# Reading an interface: a minibinder against proteasome assembly chaperone 4

Our target is proteasome assembly chaperone 4 from Eurotiomycetidae: MALLKPTELSFPLPKLSHVNLHIHLTCLATSTLIFLTTTSIGDSNVARPMGSFVYAMPDNSNEKSTICSTLYSSPTSIDYATRTARILARRMSIPVYVGCSADFSGMMVEEETEGLTKVVNTIMAEWEKQRQS

Our starting binder has 88 residues: SETVKITNKIKRTRDDDGNLGVEITRTRKNSDGDETTTTKNLELDDDDDDDDDLSLDEKIKKRAIKQLIDDIGEGKELTTTYIVRYPN

Here is the predicted structure of the unmutated complex.
């Protein structure tokens, strides 16, 4: 049995270095699977909900848009999961699954946006690297 | 220092009625031995011959679950694990 082996990527948020963002990237046969979560100092004992799980695919009838469906959701992570999935599906031109239990409540919009940008750029760089090997 | 181990496990399932699906399990374990596990199940209803009655969203959801089942493969599972270490 071949176990699928994800690549782990992590970094502190650009403006909130006590919060770390964690990415697991798995290249599947016909899609890309991504899990996102955040951790911060002092929350090691806090139970976290499962978050959101979103599927996005390129829209063949409109190459600049994506089709998206929610598989399960929570209010704190669904917007982030959906935005991430839509961007990645367009950039990769294949279907993408994004599981997100990240919690950005209480963050400034600038911090959340910078985090999203870094997540997308980090995933795309690693995805492109794996395609070349 | 404190550590937290987070494991996501995704596997293909078959229920008592023979319906295929995907089980997603998240386990969080800290250094104090506290452990929580949450599970979500995504199921196909193979008895539904009325695909024409499904909304676009329901059709895409069904497609997403089928694609994931196929990509995982029978008898296989995907496990993602990361360990977070907090400074003291």

The site is largely made of target strands and their adjoining loops. The binder's helix lies against target Tyr55, Leu71 and Tyr97 and reaches the loop around target Thr30. Its second and third strands cover target Met50 and Phe53, while its fourth runs past target His22 and His24.

Every structure and outcome here reflects a computed view of the interface, and none comes from the lab. Each mutant is made from the best design so far and compared with it. Mutations are always in the binder, and I label target residues as such.

## Trp8 and Met40

With tryptophan in place of Asn8 and methionine in place of Lys40, the predicted complex is weaker. Asn8, on the first strand, has no consistent partner, whereas tryptophan reaches target Phe35 and Met50. Met40 keeps the lysine's contacts with target Met50 and Tyr72 and adds target Phe53. But Ile24 and Leu78 lose some packing, so the added bulk may disturb the fit elsewhere.

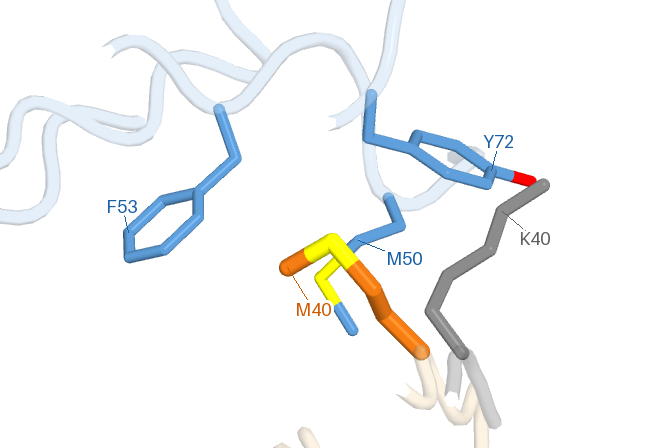
Methionine (orange) in place of Lys40 (gray), with target Met50, Phe53 and Tyr72 (blue). Dashes in these pictures mark polar contacts in a single prediction; the description keeps to bonds found in a majority of the models.

## Phe40 and Glu64

The mutant with phenylalanine in place of Lys40 and glutamate in place of Ala64 is expected to bind far worse. Ala64 sits where the helix meets target Tyr55, Leu71 and Tyr97, and a larger, charged group plausibly cannot fit. The mutant cannot be placed reliably on the target, however, so we have no new contacts to inspect and cannot clear Phe40.

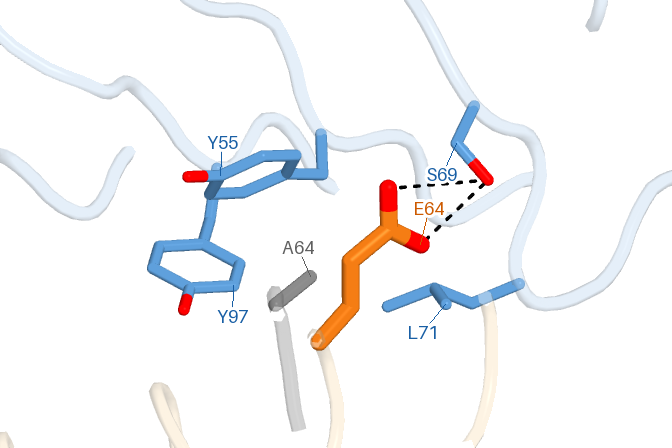
Glutamate in place of Ala64, with target Tyr55, Leu71 and Tyr97.

## Asp42 and Pro84

Given aspartate in place of Leu42 and proline in place of Val84, affinity is predicted to fall sharply. Leu42, on the third strand, rests against target Phe53 and Leu71; aspartate only grazes the latter and brings charge to a greasy patch. Pro84 keeps target Thr39 and adds target His22, but proline can distort a strand. Either mutation could be responsible.

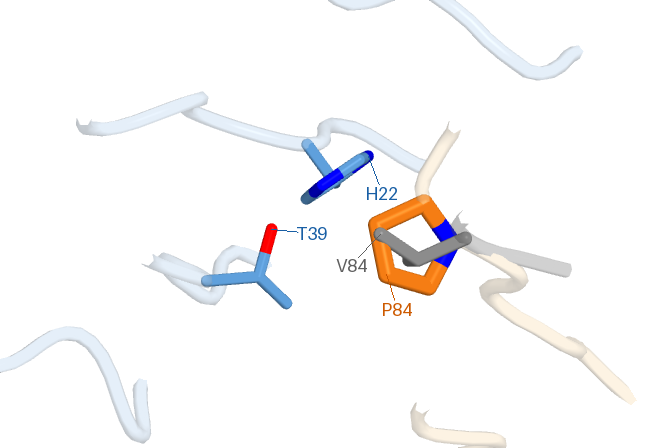
Proline in place of Val84, with target His22 and Thr39.

## Ser38, Leu57 and Ala65

The binder with serine in place of Thr38, leucine in place of Asp57 and alanine in place of Ile65 loses predicted affinity. Ser38 still meets target Met50, and the Leu57 backbone gains a hydrogen bond to target Ser69. Ala65 gives up only a faint touch on target Leu71. These contacts don't explain the loss.

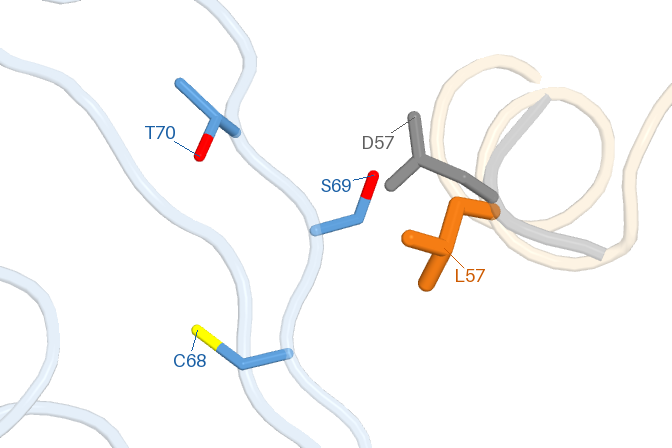
Leucine in place of Asp57, with target Cys68, Ser69 and Thr70.

## Tyr24, Arg40 and Phe86

Relative to the best design so far, tyrosine in place of Ile24, arginine in place of Lys40 and phenylalanine in place of Tyr86 are expected to weaken binding. Position 24 trades target Phe53 and Tyr72 for target Phe35, while Arg40 keeps the lysine's partners. Lacking a hydroxyl, Phe86 loses hydrogen bonds to target Ser40 and Asp43. We cannot separate these effects.

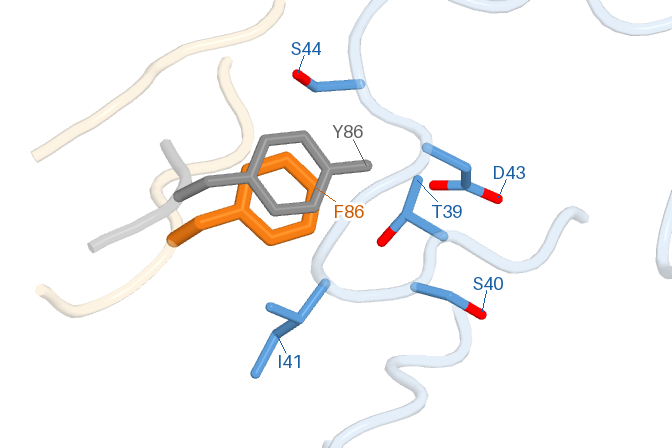
Phenylalanine in place of Tyr86, with target Ser40, Ile41, Asp43 and Ser44.

## Val24, Glu28 and Gln63

Consider valine in place of Ile24, glutamate in place of Arg28 and glutamine in place of Arg63: in predicted binding, hard to tell from the best design so far. Valine preserves the isoleucine's partners. Position 28, previously on the fringe, forms a salt bridge with target Arg48, and position 63 exchanges packing against target Met57 for a hydrogen bond to target Tyr55. Losses at Arg26, Ala64 and Leu78 may offset the gains.

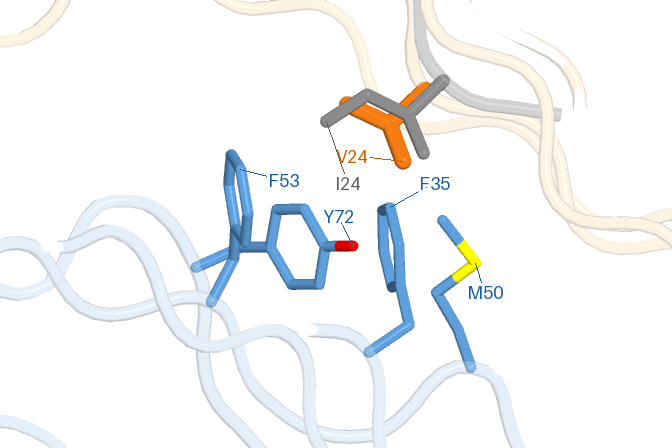
Valine in place of Ile24, with target Phe35, Met50, Phe53 and Tyr72.

## Pro57 and Met61

When we have proline in place of Asp57 and methionine in place of Lys61, predicted binding is about the same. Position 57 skims target Ser69 either way, and Met61 only brushes target Leu71, where lysine packs. This end of the helix seems fairly tolerant. We still hold the starting design.

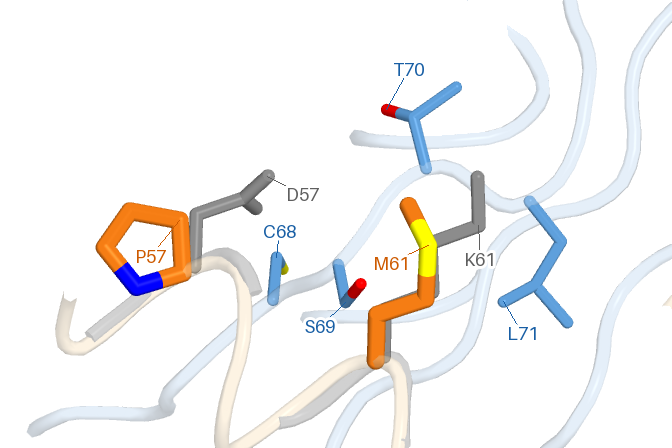
Methionine in place of Lys61 and proline in place of Asp57, with target Ser69, Thr70 and Leu71.

## Arg67, Trp82 and Ile86

The mutant with arginine in place of Gln67, tryptophan in place of Tyr82 and isoleucine in place of Tyr86 is predicted to bind better. On the fourth strand, Trp82 keeps target His22, His24 and Thr37, extends to target Glu8, Ile23 and Phe35, and hydrogen-bonds to target His24. Arg67 retains bonds to target Thr30 and Tyr55, while Ile86 gives up the tyrosine's hydrogen bonds.

The broader ring, covering more of the target's sheet, is a tempting explanation, though it is not tested alone. All three mutations carry forward.

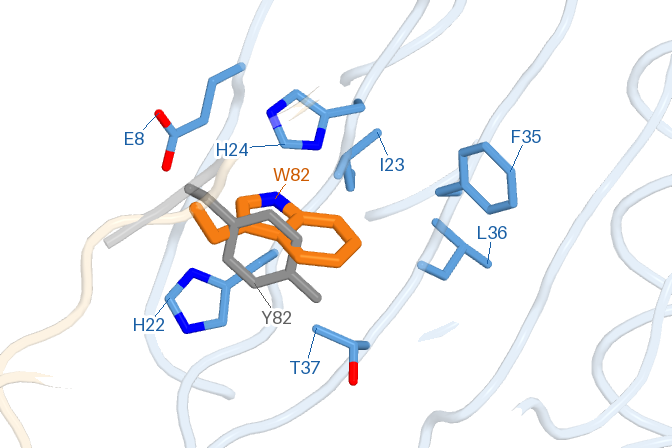
Tryptophan in place of Tyr82, with target Glu8, His22, His24, Phe35 and Thr37.

## Ala3 and Glu71

With alanine in place of Thr3 and glutamate in place of Asp71, affinity is expected to increase. Position 3 has no lasting target contact in either form. On the helix, Asp71 already hydrogen-bonds to target Thr30 and Ser31, and glutamate adds the backbone of target Ala29. Its extra carbon may seat the carboxylate better among the loop's hydrogen-bond donors, although contacts shift elsewhere too. Both mutations join the best design so far.

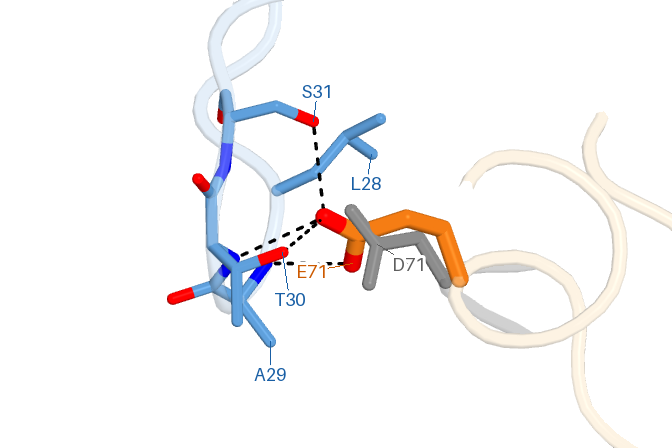
Glutamate in place of Asp71, with target Leu28, Ala29, Thr30 and Ser31.

## Gly8 and Ala87

The binder with glycine in place of Asn8 and alanine in place of Pro87 suffers a large predicted loss of affinity. By now, Asn8 lies against target Phe35, and Pro87 nestles among target His18, Asn20, Thr39, Ser40 and Ile41. Almost all of that packing disappears. Both replacements also make the backbone more flexible, which may add to the cost.

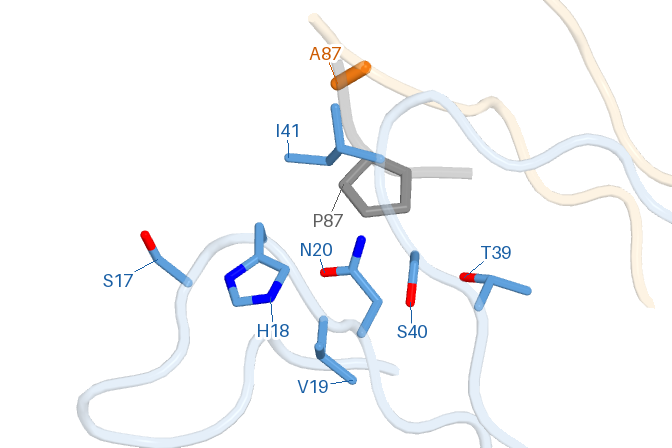
Alanine in place of Pro87, with target His18, Asn20, Thr39, Ser40 and Ile41.

## Trp8 and Phe57

Against the best design so far, the mutant with tryptophan in place of Asn8 and phenylalanine in place of Asp57 is predicted to bind far worse. Trp8 adds target Met50, and Phe57 settles against target Ser69 and Thr70. Meanwhile, Arg26 and Arg28 lose hydrogen bonds to target Met50 and Ser101, respectively. Again, tryptophan may gain contact at other residues' expense.

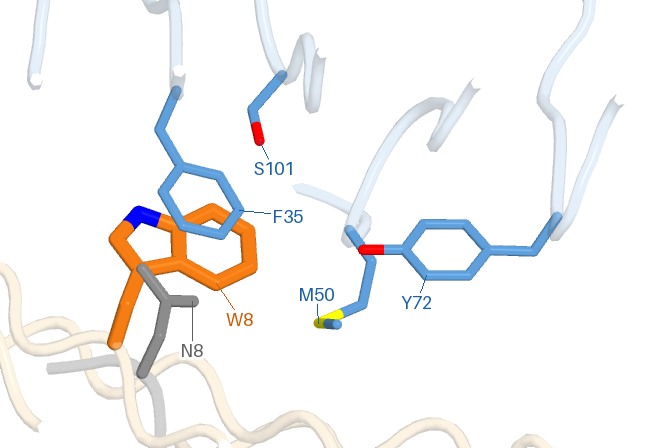
Tryptophan in place of Asn8, with target Phe35, Met50, Tyr72 and Ser101.

## Val80 and Pro85

Take valine in place of Thr80 and proline in place of Arg85: the computed complex is looser. Valine resembles threonine in shape and keeps target His24 and Phe35. Arg85 uses its backbone to hydrogen-bond with target His22 and Thr39, and both bonds vanish. Proline, with its constrained backbone and missing amide hydrogen, is the likelier cause.

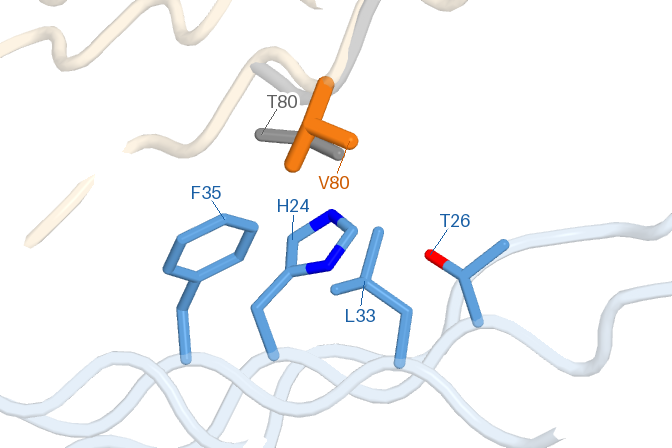
Valine in place of Thr80, with target His24 and Phe35.

## Tyr8, Val28 and Ser36

With tyrosine in place of Asn8, valine in place of Arg28 and serine in place of Thr36, the modelled complex is weaker. Tyr8 still meets target Phe35. Val28 and Ser36 both stay against target Val46, but the former loses target Arg48 and Ser101, and the latter its bond to the target backbone. Arg85's bonds go too, so a thinner polar network may be to blame.

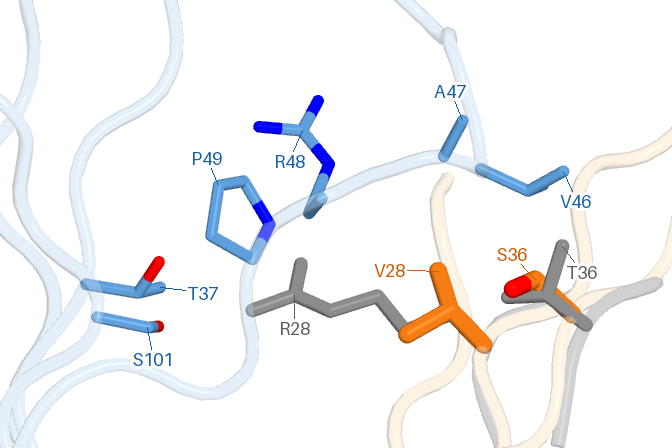
Valine in place of Arg28 and serine in place of Thr36, with target Val46, Arg48 and Ser101.

## Glu38 and Met68

The mutant with glutamate in place of Thr38 and methionine in place of Leu68 is expected to bind about equally well. Glu38 stays on target Met50 and adds a hydrogen bond to its backbone. Met68 keeps target Tyr97 but loses target Phe53. Gain and loss may cancel, and neither mutation is kept.

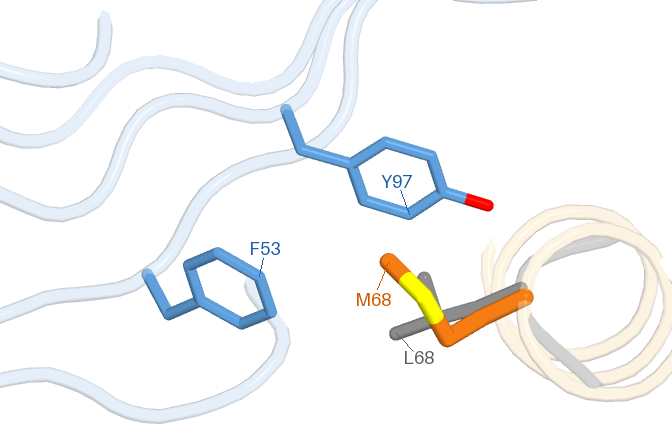
Methionine in place of Leu68, with target Phe53 and Tyr97.

## Val24, Val60 and Pro85

Given valine in place of both Ile24 and Ile60, and proline in place of Arg85, affinity is predicted to decrease. Val24 swaps target Phe53 for target Tyr72, and Val60 retains target Tyr55, Ile67 and Ser69. Pro85 again loses the backbone hydrogen bonds, strengthening our suspicion that this strand needs them.

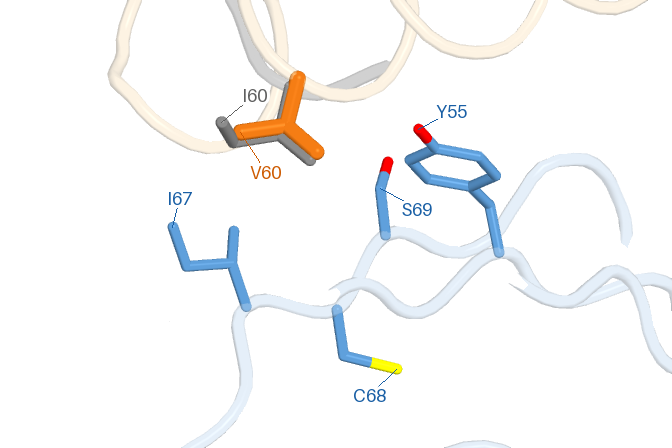
Valine in place of Ile60, with target Tyr55, Ile67 and Ser69.

## Tyr85 and Glu86

The binder with tyrosine in place of Arg85 and glutamate in place of Ile86 roughly keeps its predicted affinity. Tyr85 preserves the backbone bonds and adds one to target Asn20, suggesting that backbone matters more than side chain here. Glu86 exchanges packing against target Thr39 and Ser44 for a hydrogen bond to target Asn45. Neither carries forward.

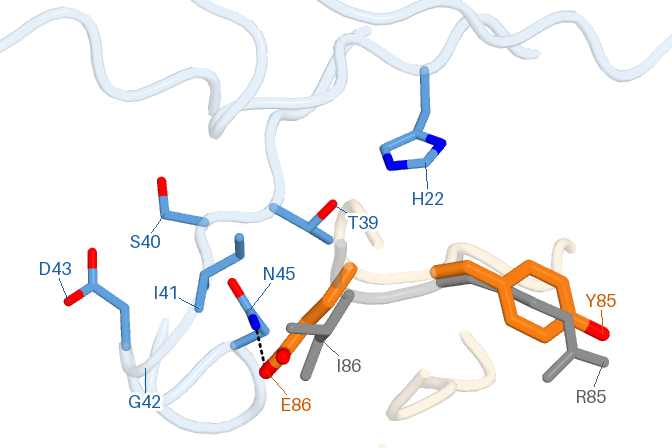
Glutamate in place of Ile86 and tyrosine in place of Arg85, with target His22, Thr39 and Asn45.

## Phe10 and Thr84

Compared with the best design so far, phenylalanine in place of Ile10 and threonine in place of Val84 leave modelled binding much the same. Phe10 spreads beyond target Phe35 to target Leu33 and Phe53, but Leu68 loses that last contact, and Thr84 loses target Thr39. Packing seems merely redistributed, and we keep neither mutation.

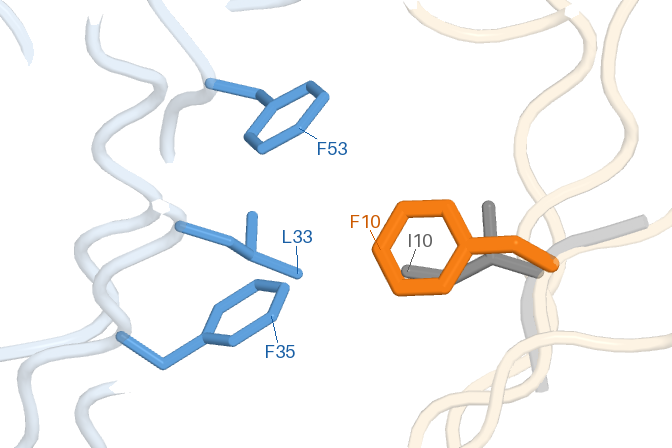
Phenylalanine in place of Ile10, with target Leu33, Phe35 and Phe53.

## Met8, Tyr26 and Ala68

Now methionine in place of Asn8, tyrosine in place of Arg26 and alanine in place of Leu68: the predicted complex is far looser. Met8 keeps target Phe35. Tyr26 bonds to target Ser101 instead of the backbone of target Met50, while Arg28 loses its own bond to that serine. Ala68 no longer reaches target Phe53 and, being much smaller than leucine or methionine, may leave a cavity. Any of the three could contribute.

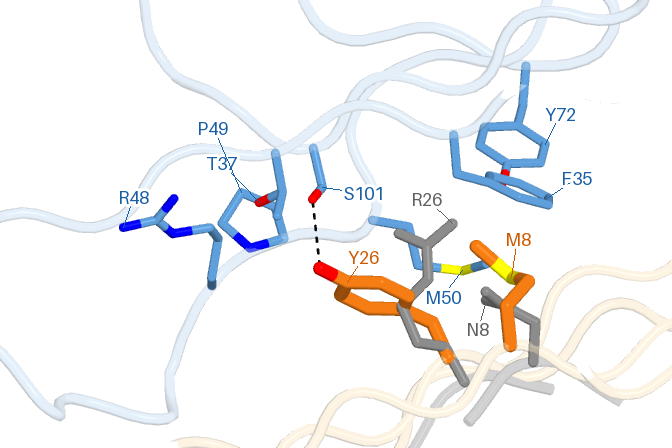
Tyrosine in place of Arg26 and methionine in place of Asn8, with target Phe35, Met50 and Ser101.

## Asp71, Tyr82 and Tyr86

With aspartate in place of Glu71 and tyrosine in place of both Trp82 and Ile86, the predicted complex is far weaker. All three restore starting residues. Asp71 loses the backbone bond to target Ala29, and Tyr82 loses target Glu8 and Phe35, although Tyr86 regains its bond to target Ser40. This supports Glu71, Trp82 and Ile86 as a group, without apportioning credit.

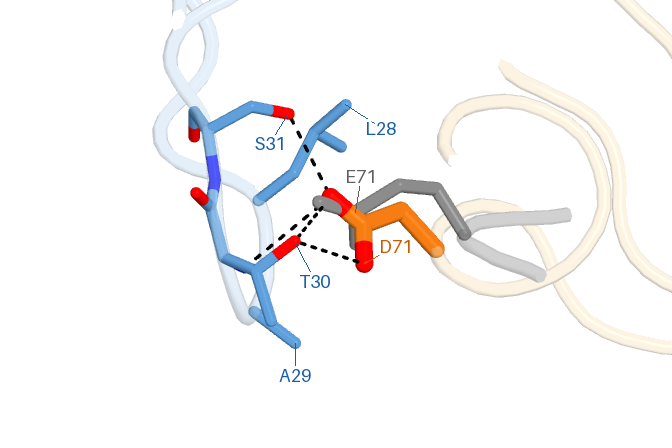
Aspartate in place of Glu71, with target Leu28, Ala29, Thr30 and Ser31.

## What this target wants

The best design overall has alanine in place of Thr3, arginine in place of Gln67, glutamate in place of Asp71, tryptophan in place of Tyr82 and isoleucine in place of Tyr86. It is predicted to bind far better than the start, with a confidently modelled interface.

Here is its sequence: SEAVKITNKIKRTRDDDGNLGVEITRTRKNSDGDETTTTKNLELDDDDDDDDDLSLDEKIKKRAIKRLIDEIGEGKELTTTWIVRIPN

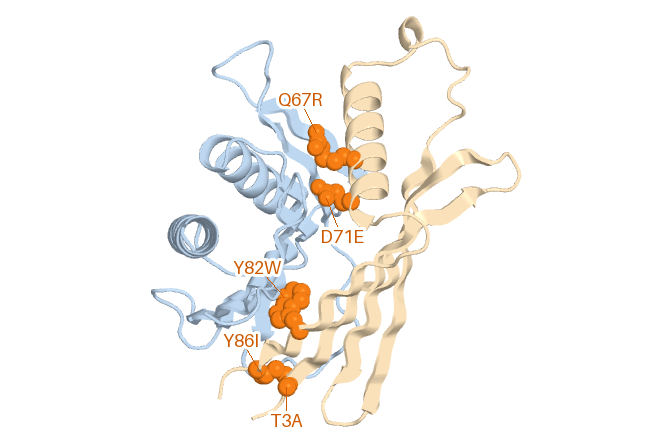
The final complex, with the target pale blue, the binder pale orange and side chains that differ from the start as orange spheres.

Because the mutations come in groups, advice on any single position is an inference. The predictions favor a broad aromatic at 82, over target His22, His24 and Phe35, together with a long carboxylate at 71, reaching the loop from target Ala29 to Ser31. Along the helix, they favor a small residue at 64, a hydrogen-bond donor at 67 and a sizeable hydrophobic side chain at 68, with another at 42 on the third strand.

They also favor a backbone free to hydrogen-bond at 85, proline at 87, and long polar side chains at 26 and 28 beside the loop holding target Arg48 and Met50. Asparagine is the safest choice at 8, since every mutant replacing it fares worse. What they disfavor is charge at 42 or 64, proline within the fourth strand, and bulk that gains contacts while displacing those already there.